Scientist: What are we designing against, and where does the binder sit at the start?

Colleague: The target is a DUF4019 domain-containing protein from Sphingomonas; the sequence may be one domain of it. The binder is a 70-residue minibinder. Everything said here about structure and binding comes from computed models, not from measurements.

Target sequence: MFSNLIVAVSALVVADPSNVAVEAAAGEWVALVDQQKWADSWSEAGALFRSQITSVQWAAAVQPVRTPLGVVHSRKLQKVTPTKSLPGAPDGDYRIVEFRTAFANKADAFETVILAREASGWAVNGYFVR

Starting binder sequence: SVRARLLELLRNPRVRGLFRVLGIGMLIDYLTMKADGEDPEEVEREPEEAMERFIRFARRVLREDAAAAQ

This is the structural model for those sequences.
Amino acid sequence: MFSNLIVAVSALVVADPSNVAVEAAAGEWVALVDQQKWADSWSEAGALFRSQITSVQWAAAVQPVRTPLGVVHSRKLQKVTPTKSLPGAPDGDYRIVEFRTAFANKADAFETVILAREASGWAVNGYFVR
Amino acid sequence: SVRARLLELLRNPRVRGLFRVLGIGMLIDYLTMKADGEDPEEVEREPEEAMERFIRFARRVLREDAAAAQ
Repeated sequence: MFSNLIVAVSALVVADPSNVAVEAAAGEWVALVDQQKWADSWSEAGALFRSQITSVQWAAAVQPVRTPLGVVHSRKLQKVTPTKSLPGAPDGDYRIVEFRTAFANKADAFETVILAREASGWAVNGYFVR
Repeated sequence: SVRARLLELLRNPRVRGLFRVLGIGMLIDYLTMKADGEDPEEVEREPEEAMERFIRFARRVLREDAAAAQ
């Protein structure tokens, strides 16, 4: 019991506030995908995301990869990687968020959420699941 | 090769936009698999399947855009 409390306090003291906001933004956004709210996930994505793919195209891309996986059992943050550069993207302030996720129909899956810093905060720029 | 077909499609600016949304995470996952020392056959097979899916999707988007522009 005390070990878990000490670990939680230590994580808060060491945690970069930017990583906390990034993890929260990624988690809140991916929850829309979990609920099969494809149009909402497009609307809540970043401006660059929305300029590059239509809502209908996004749904057509994400539905066939997510629906067969079933409900989420667990999602664990593995890594947050800051970068200023991504292949084929404008230079910017990016965070690469990697999760290890268990779905009902795939117990060992890997999700990557790319976030870009916008005026309103961290916004989703890309998503991949395997 | 699948990689050659993907690189050819990425010459199209429309496809580059789609790749930013759908494909950068795919690339990062591939690099993570290589860095972890995964079985070379699995490292090649899984990314190839993801690339094929993206290629099919991108080609469909280009066909739809062309039809809408007439």

Colleague: Two binder helices, the second and third, make the contacts. On helix 2, Val21 nestles among the target's Phe49, Ile53 and Trp58, and its backbone pairs with that of target Tyr127. Leu22 rests on Trp58 and Ala61, while Asp29 forms a salt bridge with target Arg130. On helix 3, Phe57 covers target Ile53, Gln57, Ala60 and Ala61, and Glu46 also pairs with Arg130. This design is the first baseline.

Scientist: The first candidate combines Ile28Gln and Asp65Gly. Ile28, on helix 2, lies against target Ile96; Asp65, on helix 3, only grazes target Gln57. What happens?

Colleague: Predicted binding is much weaker, so the baseline stays. Gln28 keeps only a slight touch on Ile96, and Gly65 has no lasting contact. A polar side chain probably suits the greasy Ile96 poorly, but the two substitutions can't be separated.

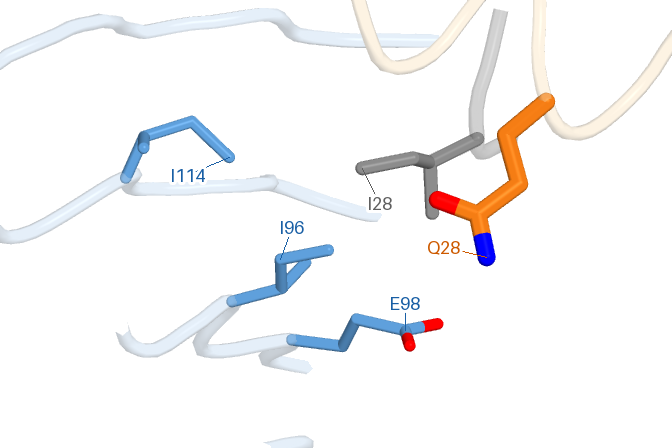
Ile28Gln in close-up, with the old side chain gray, the new one orange and target residues Ile96, Glu98 and Ile114 blue. Only one of the repeated predictions is pictured each time, with dashes for its possible hydrogen bonds; the text goes by what most predictions agree on, which may be fewer bonds.

Scientist: Next is Val61Leu alone. Val61, on helix 3, leans on target Gln57. Does a larger side chain change much?

Colleague: It is a far poorer predicted binder, and the baseline stands. Leu61 still touches Gln57, but binder Arg14 loses its hydrogen bond to Gln57 and Arg20 loses one to target Gln52. Perhaps the extra bulk disturbs the neighbors, though the contacts don't fully explain so large a drop.

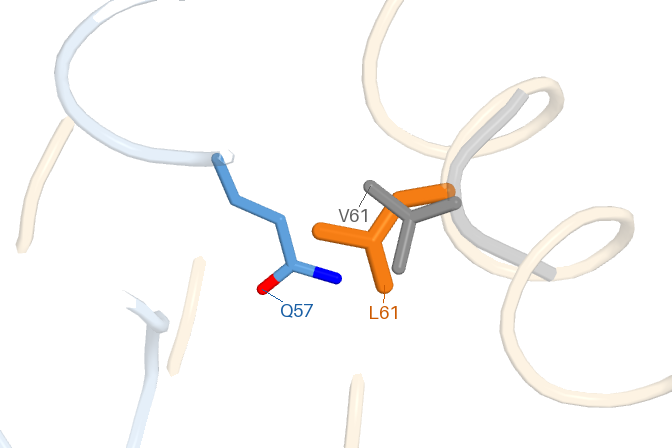
Val61Leu in close-up, with target Gln57.

Scientist: The next candidate pairs Gly25Arg with Val61Asn. Gly25, on helix 2, lies lightly against target Thr112 and Phe128; Val61 is at the Gln57 contact again.

Colleague: This one is predicted to bind much worse, and neither substitution is kept. The model can't place it reliably, so there are no new contacts to interpret. A long, charged side chain replacing a glycine that faces the target may well clash, but Val61Asn could share the blame.

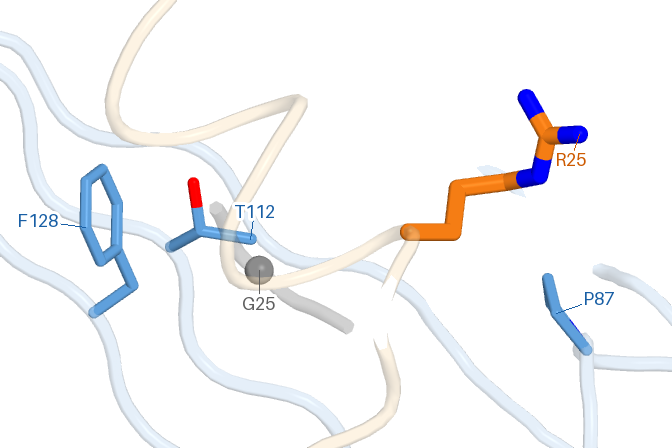
Gly25Arg laid onto the earlier design's pose, with target Pro87, Thr112 and Phe128.

Scientist: Now Leu22Tyr with Phe57Met. Leu22 covers target Trp58 and Ala61, and Phe57 spans Ile53, Gln57, Ala60 and Ala61.

Colleague: Predicted affinity is lower, and the baseline is unchanged. Tyr22 turns to target Tyr127 and Phe128 and hydrogen-bonds to the backbone of Val129, while Met57 keeps only Ala61. Losing the broad aromatic face at 57 is a plausible cause, but Leu22Tyr also gives up its old contacts.

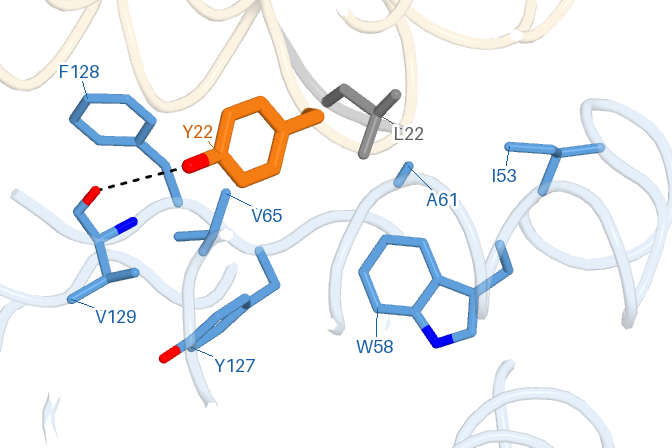
Leu22Tyr in close-up, with target Ile53, Trp58, Ala61, Val65, Tyr127, Phe128 and Val129.

Scientist: And Glu46Asp with Ala50Ile, both on helix 3? Glu46 holds its salt bridge to target Arg130, and Ala50 sits on target Phe128.

Colleague: The pair makes a poorer predicted binder, so neither is carried forward. Asp46 no longer reaches Arg130, probably because its side chain is shorter. Ile50 still meets Phe128. Which substitution costs more is unknown.

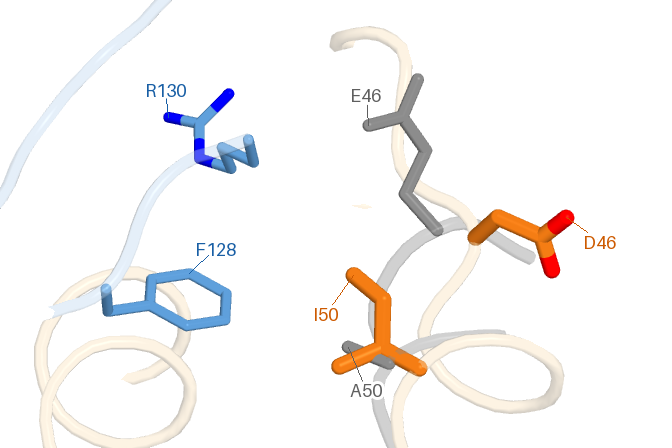
Ala50Ile and Glu46Asp in close-up, with target Phe128 and Arg130.

Scientist: Val61Ile is next, by itself. Val61 is still the residue against target Gln57.

Colleague: Predicted binding is weaker, and valine remains. Ile61 keeps the Gln57 contact, but Arg20 loses its hydrogen bond to Gln52 and its contact with target Gly88. As with leucine, added size is a possible culprit.

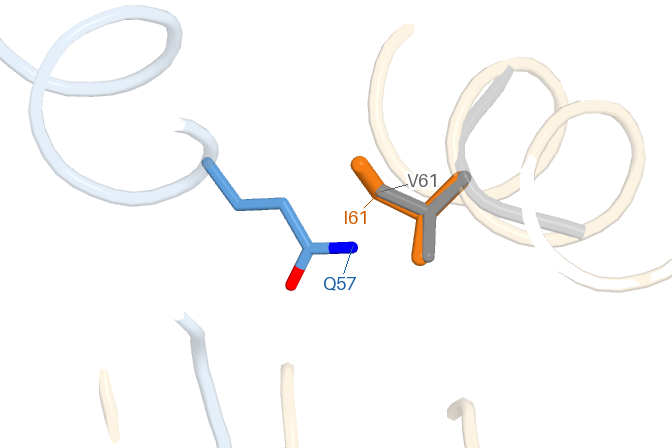
Val61Ile in close-up, with target Gln57.

Scientist: Then Val21Leu with Glu46Gln. Val21 fills the space among target Phe49, Ile53 and Trp58; Glu46 is the partner of Arg130.

Colleague: Together they are predicted to bind far worse, and the baseline holds. Leu21 keeps the backbone pairing with Tyr127 but swaps Trp58 for Gln52. Gln46 has only a faint contact with Arg130, as expected once its charge is gone. The two effects can't be divided.

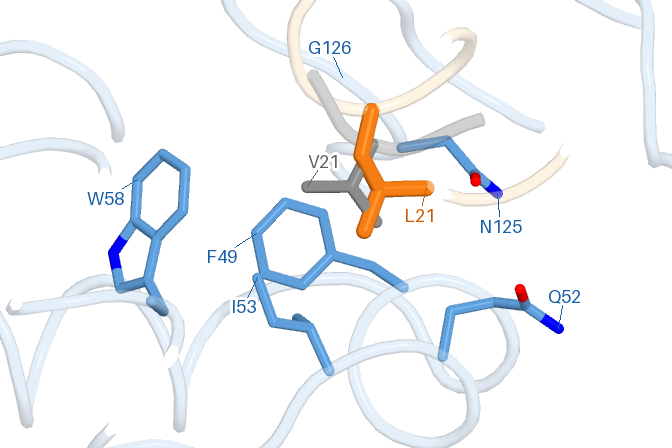
Val21Leu in close-up, with target Phe49, Gln52, Ile53, Trp58, Asn125 and Gly126.

Scientist: What about Arg20Gln alone? Arg20, on helix 2, hydrogen-bonds to target Gln52 and the backbone of Gly88, and also touches Ala89.

Colleague: Predicted affinity is higher, so Gln20 joins the baseline. It stays against Gln52 and Ala89 and hydrogen-bonds to the backbone of target Pro87 instead. A neutral side chain may suit this polar edge, though the contacts alone wouldn't foretell a gain.

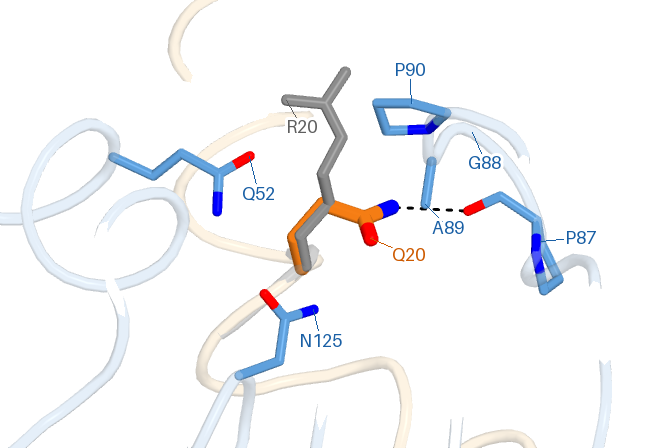
Arg20Gln in close-up, with target Gln52, Pro87, Gly88, Ala89, Pro90 and Asn125.

Scientist: With Gln20 in place, the next candidate has Ile28Lys and Glu64Phe. Ile28 lies on target Ile96; Glu64, on helix 3, only skims Gln57.

Colleague: It is a much poorer predicted binder, and both are dropped. Lys28 still touches Ile96 and gains a salt bridge with target Glu98, while Phe64 finds no lasting contact. Asp29 loses Phe128 and Met33 loses Arg130. Placing a charge beside greasy Ile96 may outweigh the new salt bridge, but Glu64Phe clouds that reading.

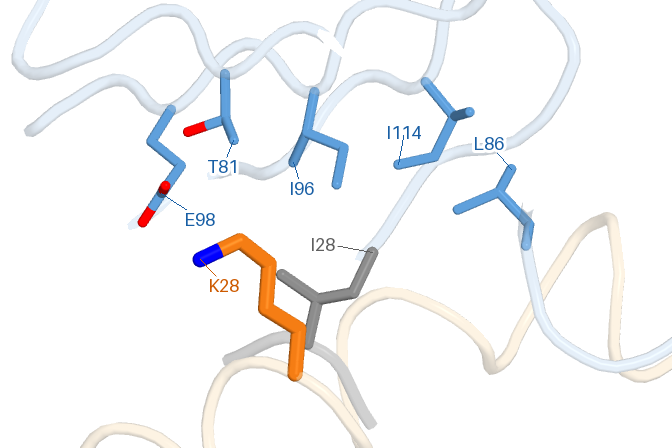
Ile28Lys in close-up, with target Thr81, Leu86, Ile96, Glu98 and Ile114.

Scientist: Leu22Ile comes alone. Leu22 is the residue on target Trp58 and Ala61.

Colleague: It is predicted to bind worse, so leucine stays. Ile22 keeps Trp58 but loses Ala61, and binder Arg53 loses target Val65. The side chains are equally greasy, so the difference is probably one of shape.

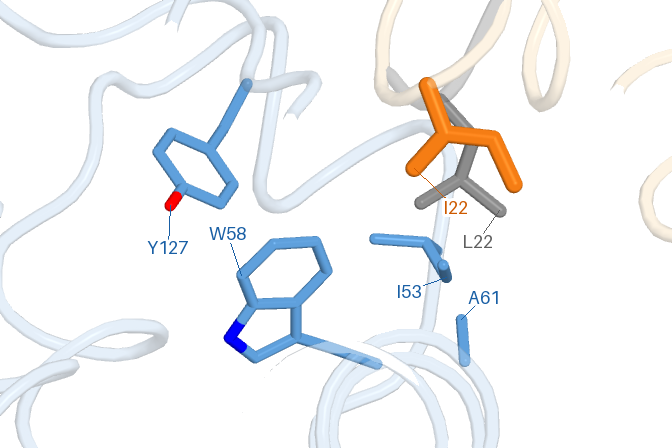
Leu22Ile in close-up, with target Ile53, Trp58, Ala61 and Tyr127.

Scientist: Next, Met33Arg with Asp65Glu. Met33, near the end of helix 2, rests on target Arg130; Asp65 just grazes Gln57.

Colleague: Predicted binding is stronger, and both enter the baseline. Glu65 now hydrogen-bonds to Gln57, plausibly because it is longer than aspartate. Arg33 still lies along Arg130, despite two like charges being close. The new hydrogen bond looks the more favorable change, but the pair was never split.

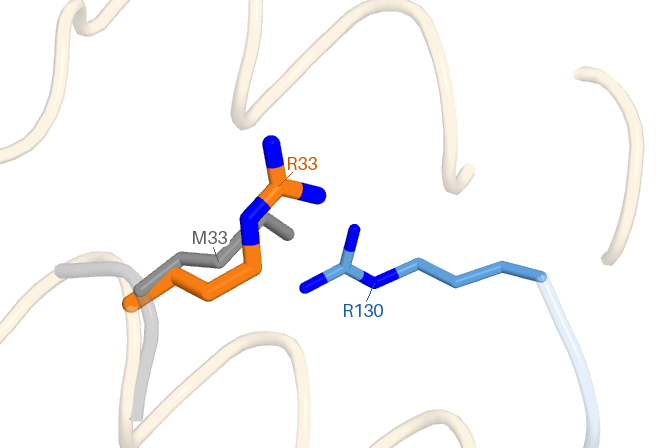
Met33Arg in close-up, with target Arg130.

Scientist: From that baseline, Arg33Gly and Phe57Trp. Arg33 lies beside Arg130, and Phe57 has its broad contact with Ile53, Gln57, Ala60 and Ala61.

Colleague: Predicted affinity is lower, and the baseline keeps Arg33 and Phe57. Gly33 makes no lasting contact, as expected without a side chain. Trp57 retains Ile53, Gln57 and Ala61 but not Ala60. Either substitution could be responsible.

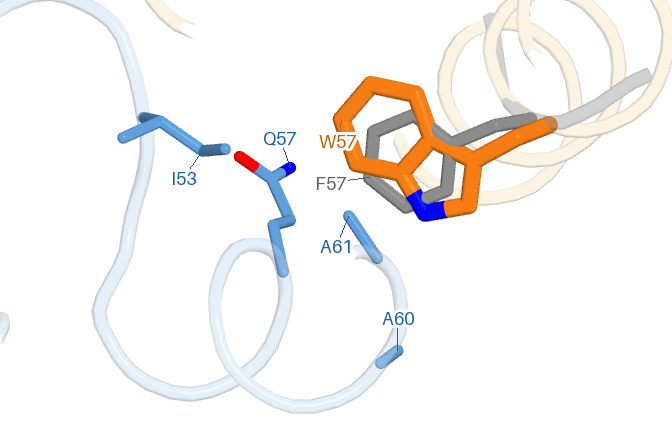
Phe57Trp in close-up, with target Ile53, Gln57, Ala60 and Ala61.

Scientist: Val21Leu returns, now with Glu65Lys. Val21 still sits among Phe49, Ile53 and Trp58, and Glu65 hydrogen-bonds to Gln57.

Colleague: This candidate is predicted to bind far worse; neither is kept. Leu21 again trades Trp58 for Gln52, and Lys65 loses its hold on Gln57. Leucine's different shape may fit this pocket badly, but both candidates carrying it had a second substitution.

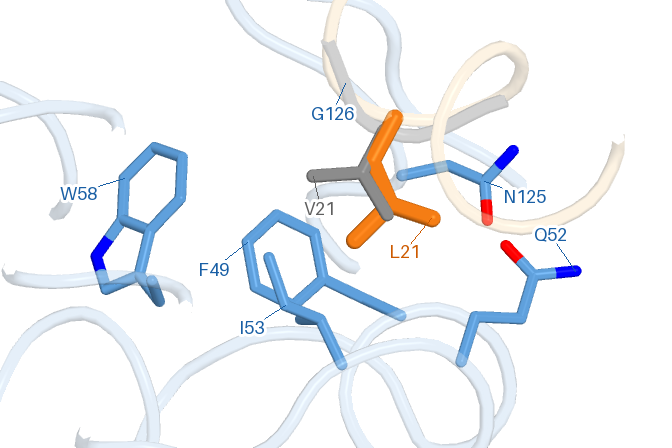
Val21Leu in close-up, with target Phe49, Gln52, Ile53, Trp58, Asn125 and Gly126.

Scientist: Gly25Trp, alone this time? Gly25 lies lightly against target Thr112, Ile114 and Phe128.

Colleague: It is a far poorer predicted binder, and glycine stays. Trp25 gains plenty of contact, with Ile96, Thr112, Ile114 and Phe128. Yet Ile24 loses Ile114, Leu27 loses Pro87 and Asp29 loses Phe128. So large a side chain probably pushes its neighbors out of place.

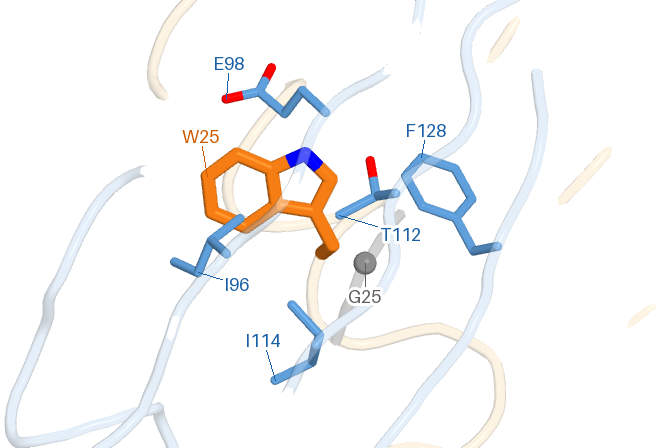
Gly25Trp in close-up, with target Ile96, Glu98, Thr112, Ile114 and Phe128.

Scientist: Now Gln20Glu with Val21Ala. Gln20 touches Gln52 and Ala89 and hydrogen-bonds to the backbone of Pro87; Val21 has the pocket described before.

Colleague: Predicted binding is much weaker, and the baseline is untouched. The whole pose shifts. Glu20 now meets Gly88, and Ala21 touches Leu48, Gln52 and Ile53, losing Phe49, Trp58 and the pairing with Tyr127. Alanine is probably too small to fill the pocket, though the added charge at 20 may matter too.

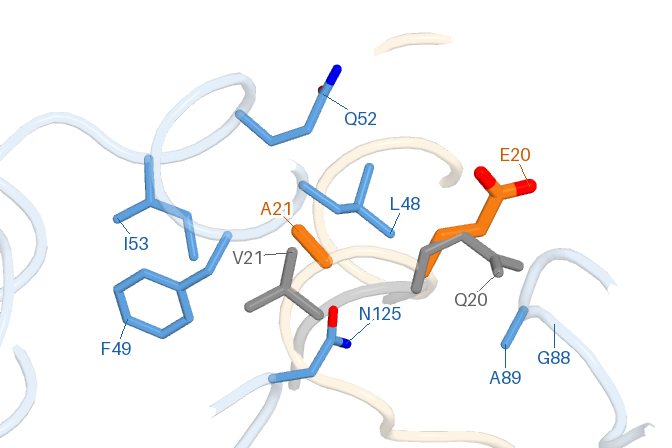
Val21Ala and Gln20Glu, with the old binder laid onto the new pose, beside target Leu48, Phe49, Gln52, Ile53, Gly88, Ala89 and Asn125.

Scientist: And Asp36Glu with Pro47Ala? Neither Asp36 nor Pro47 touches the target.

Colleague: The pair is a better predicted binder, and both are kept. The new residues don't touch the target either. Ile28 gains target Ile114, while Leu27 loses Pro87 and Glu46 loses its salt bridge with Arg130. These contacts don't explain the gain.

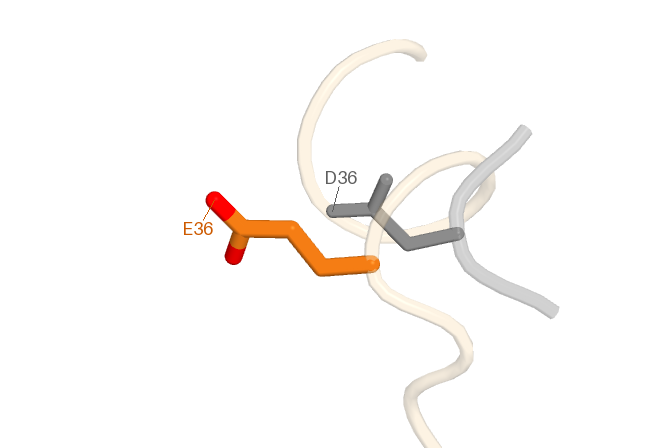
Asp36Glu in close-up, with no target residue close enough to be drawn.

Scientist: So which design finishes as the best?

Colleague: The baseline as it now stands, with Arg20Gln, Met33Arg, Asp36Glu, Pro47Ala and Asp65Glu. Its predicted affinity is far higher than that of the starting design.

Final binder sequence: SVRARLLELLRNPRVRGLFQVLGIGMLIDYLTRKAEGEDPEEVEREAEEAMERFIRFARRVLREEAAAAQ

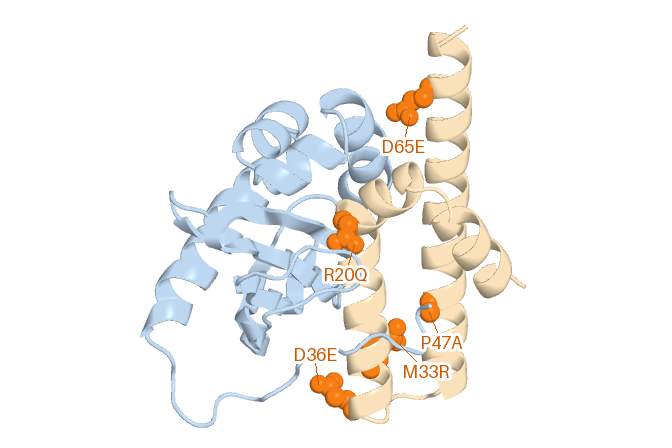
The whole final complex, with the target pale blue, the binder pale orange and the side chains that differ from the start as orange spheres.

Scientist: What does this target want from a binder?

Colleague: The predictions favor a snug, greasy core. Keep valine at 21 for Phe49, Ile53 and Trp58, leucine at 22, and phenylalanine at 57 across Ile53 and the two alanines. Isoleucine at 28 suits Ile96 and Ile114; the polar and charged replacements both fared badly, though each had company. Keep 25 as glycine, since tryptophan alone was very costly, and keep 61 as valine, since even leucine or isoleucine hurt.

Around that core, polar groups help in particular places. Neutral glutamine at 20 is favored over arginine. Glutamate at 65 can reach Gln57, and Asp29 holds Arg130. Arginine at 33 is tolerated beside Arg130, but its own value is unproven. Glu46 is less clear: both replacements came in weaker pairs, yet the final design does without its salt bridge. Above all, avoid bulk at 25 and 61, and don't judge a substitution by added contacts alone.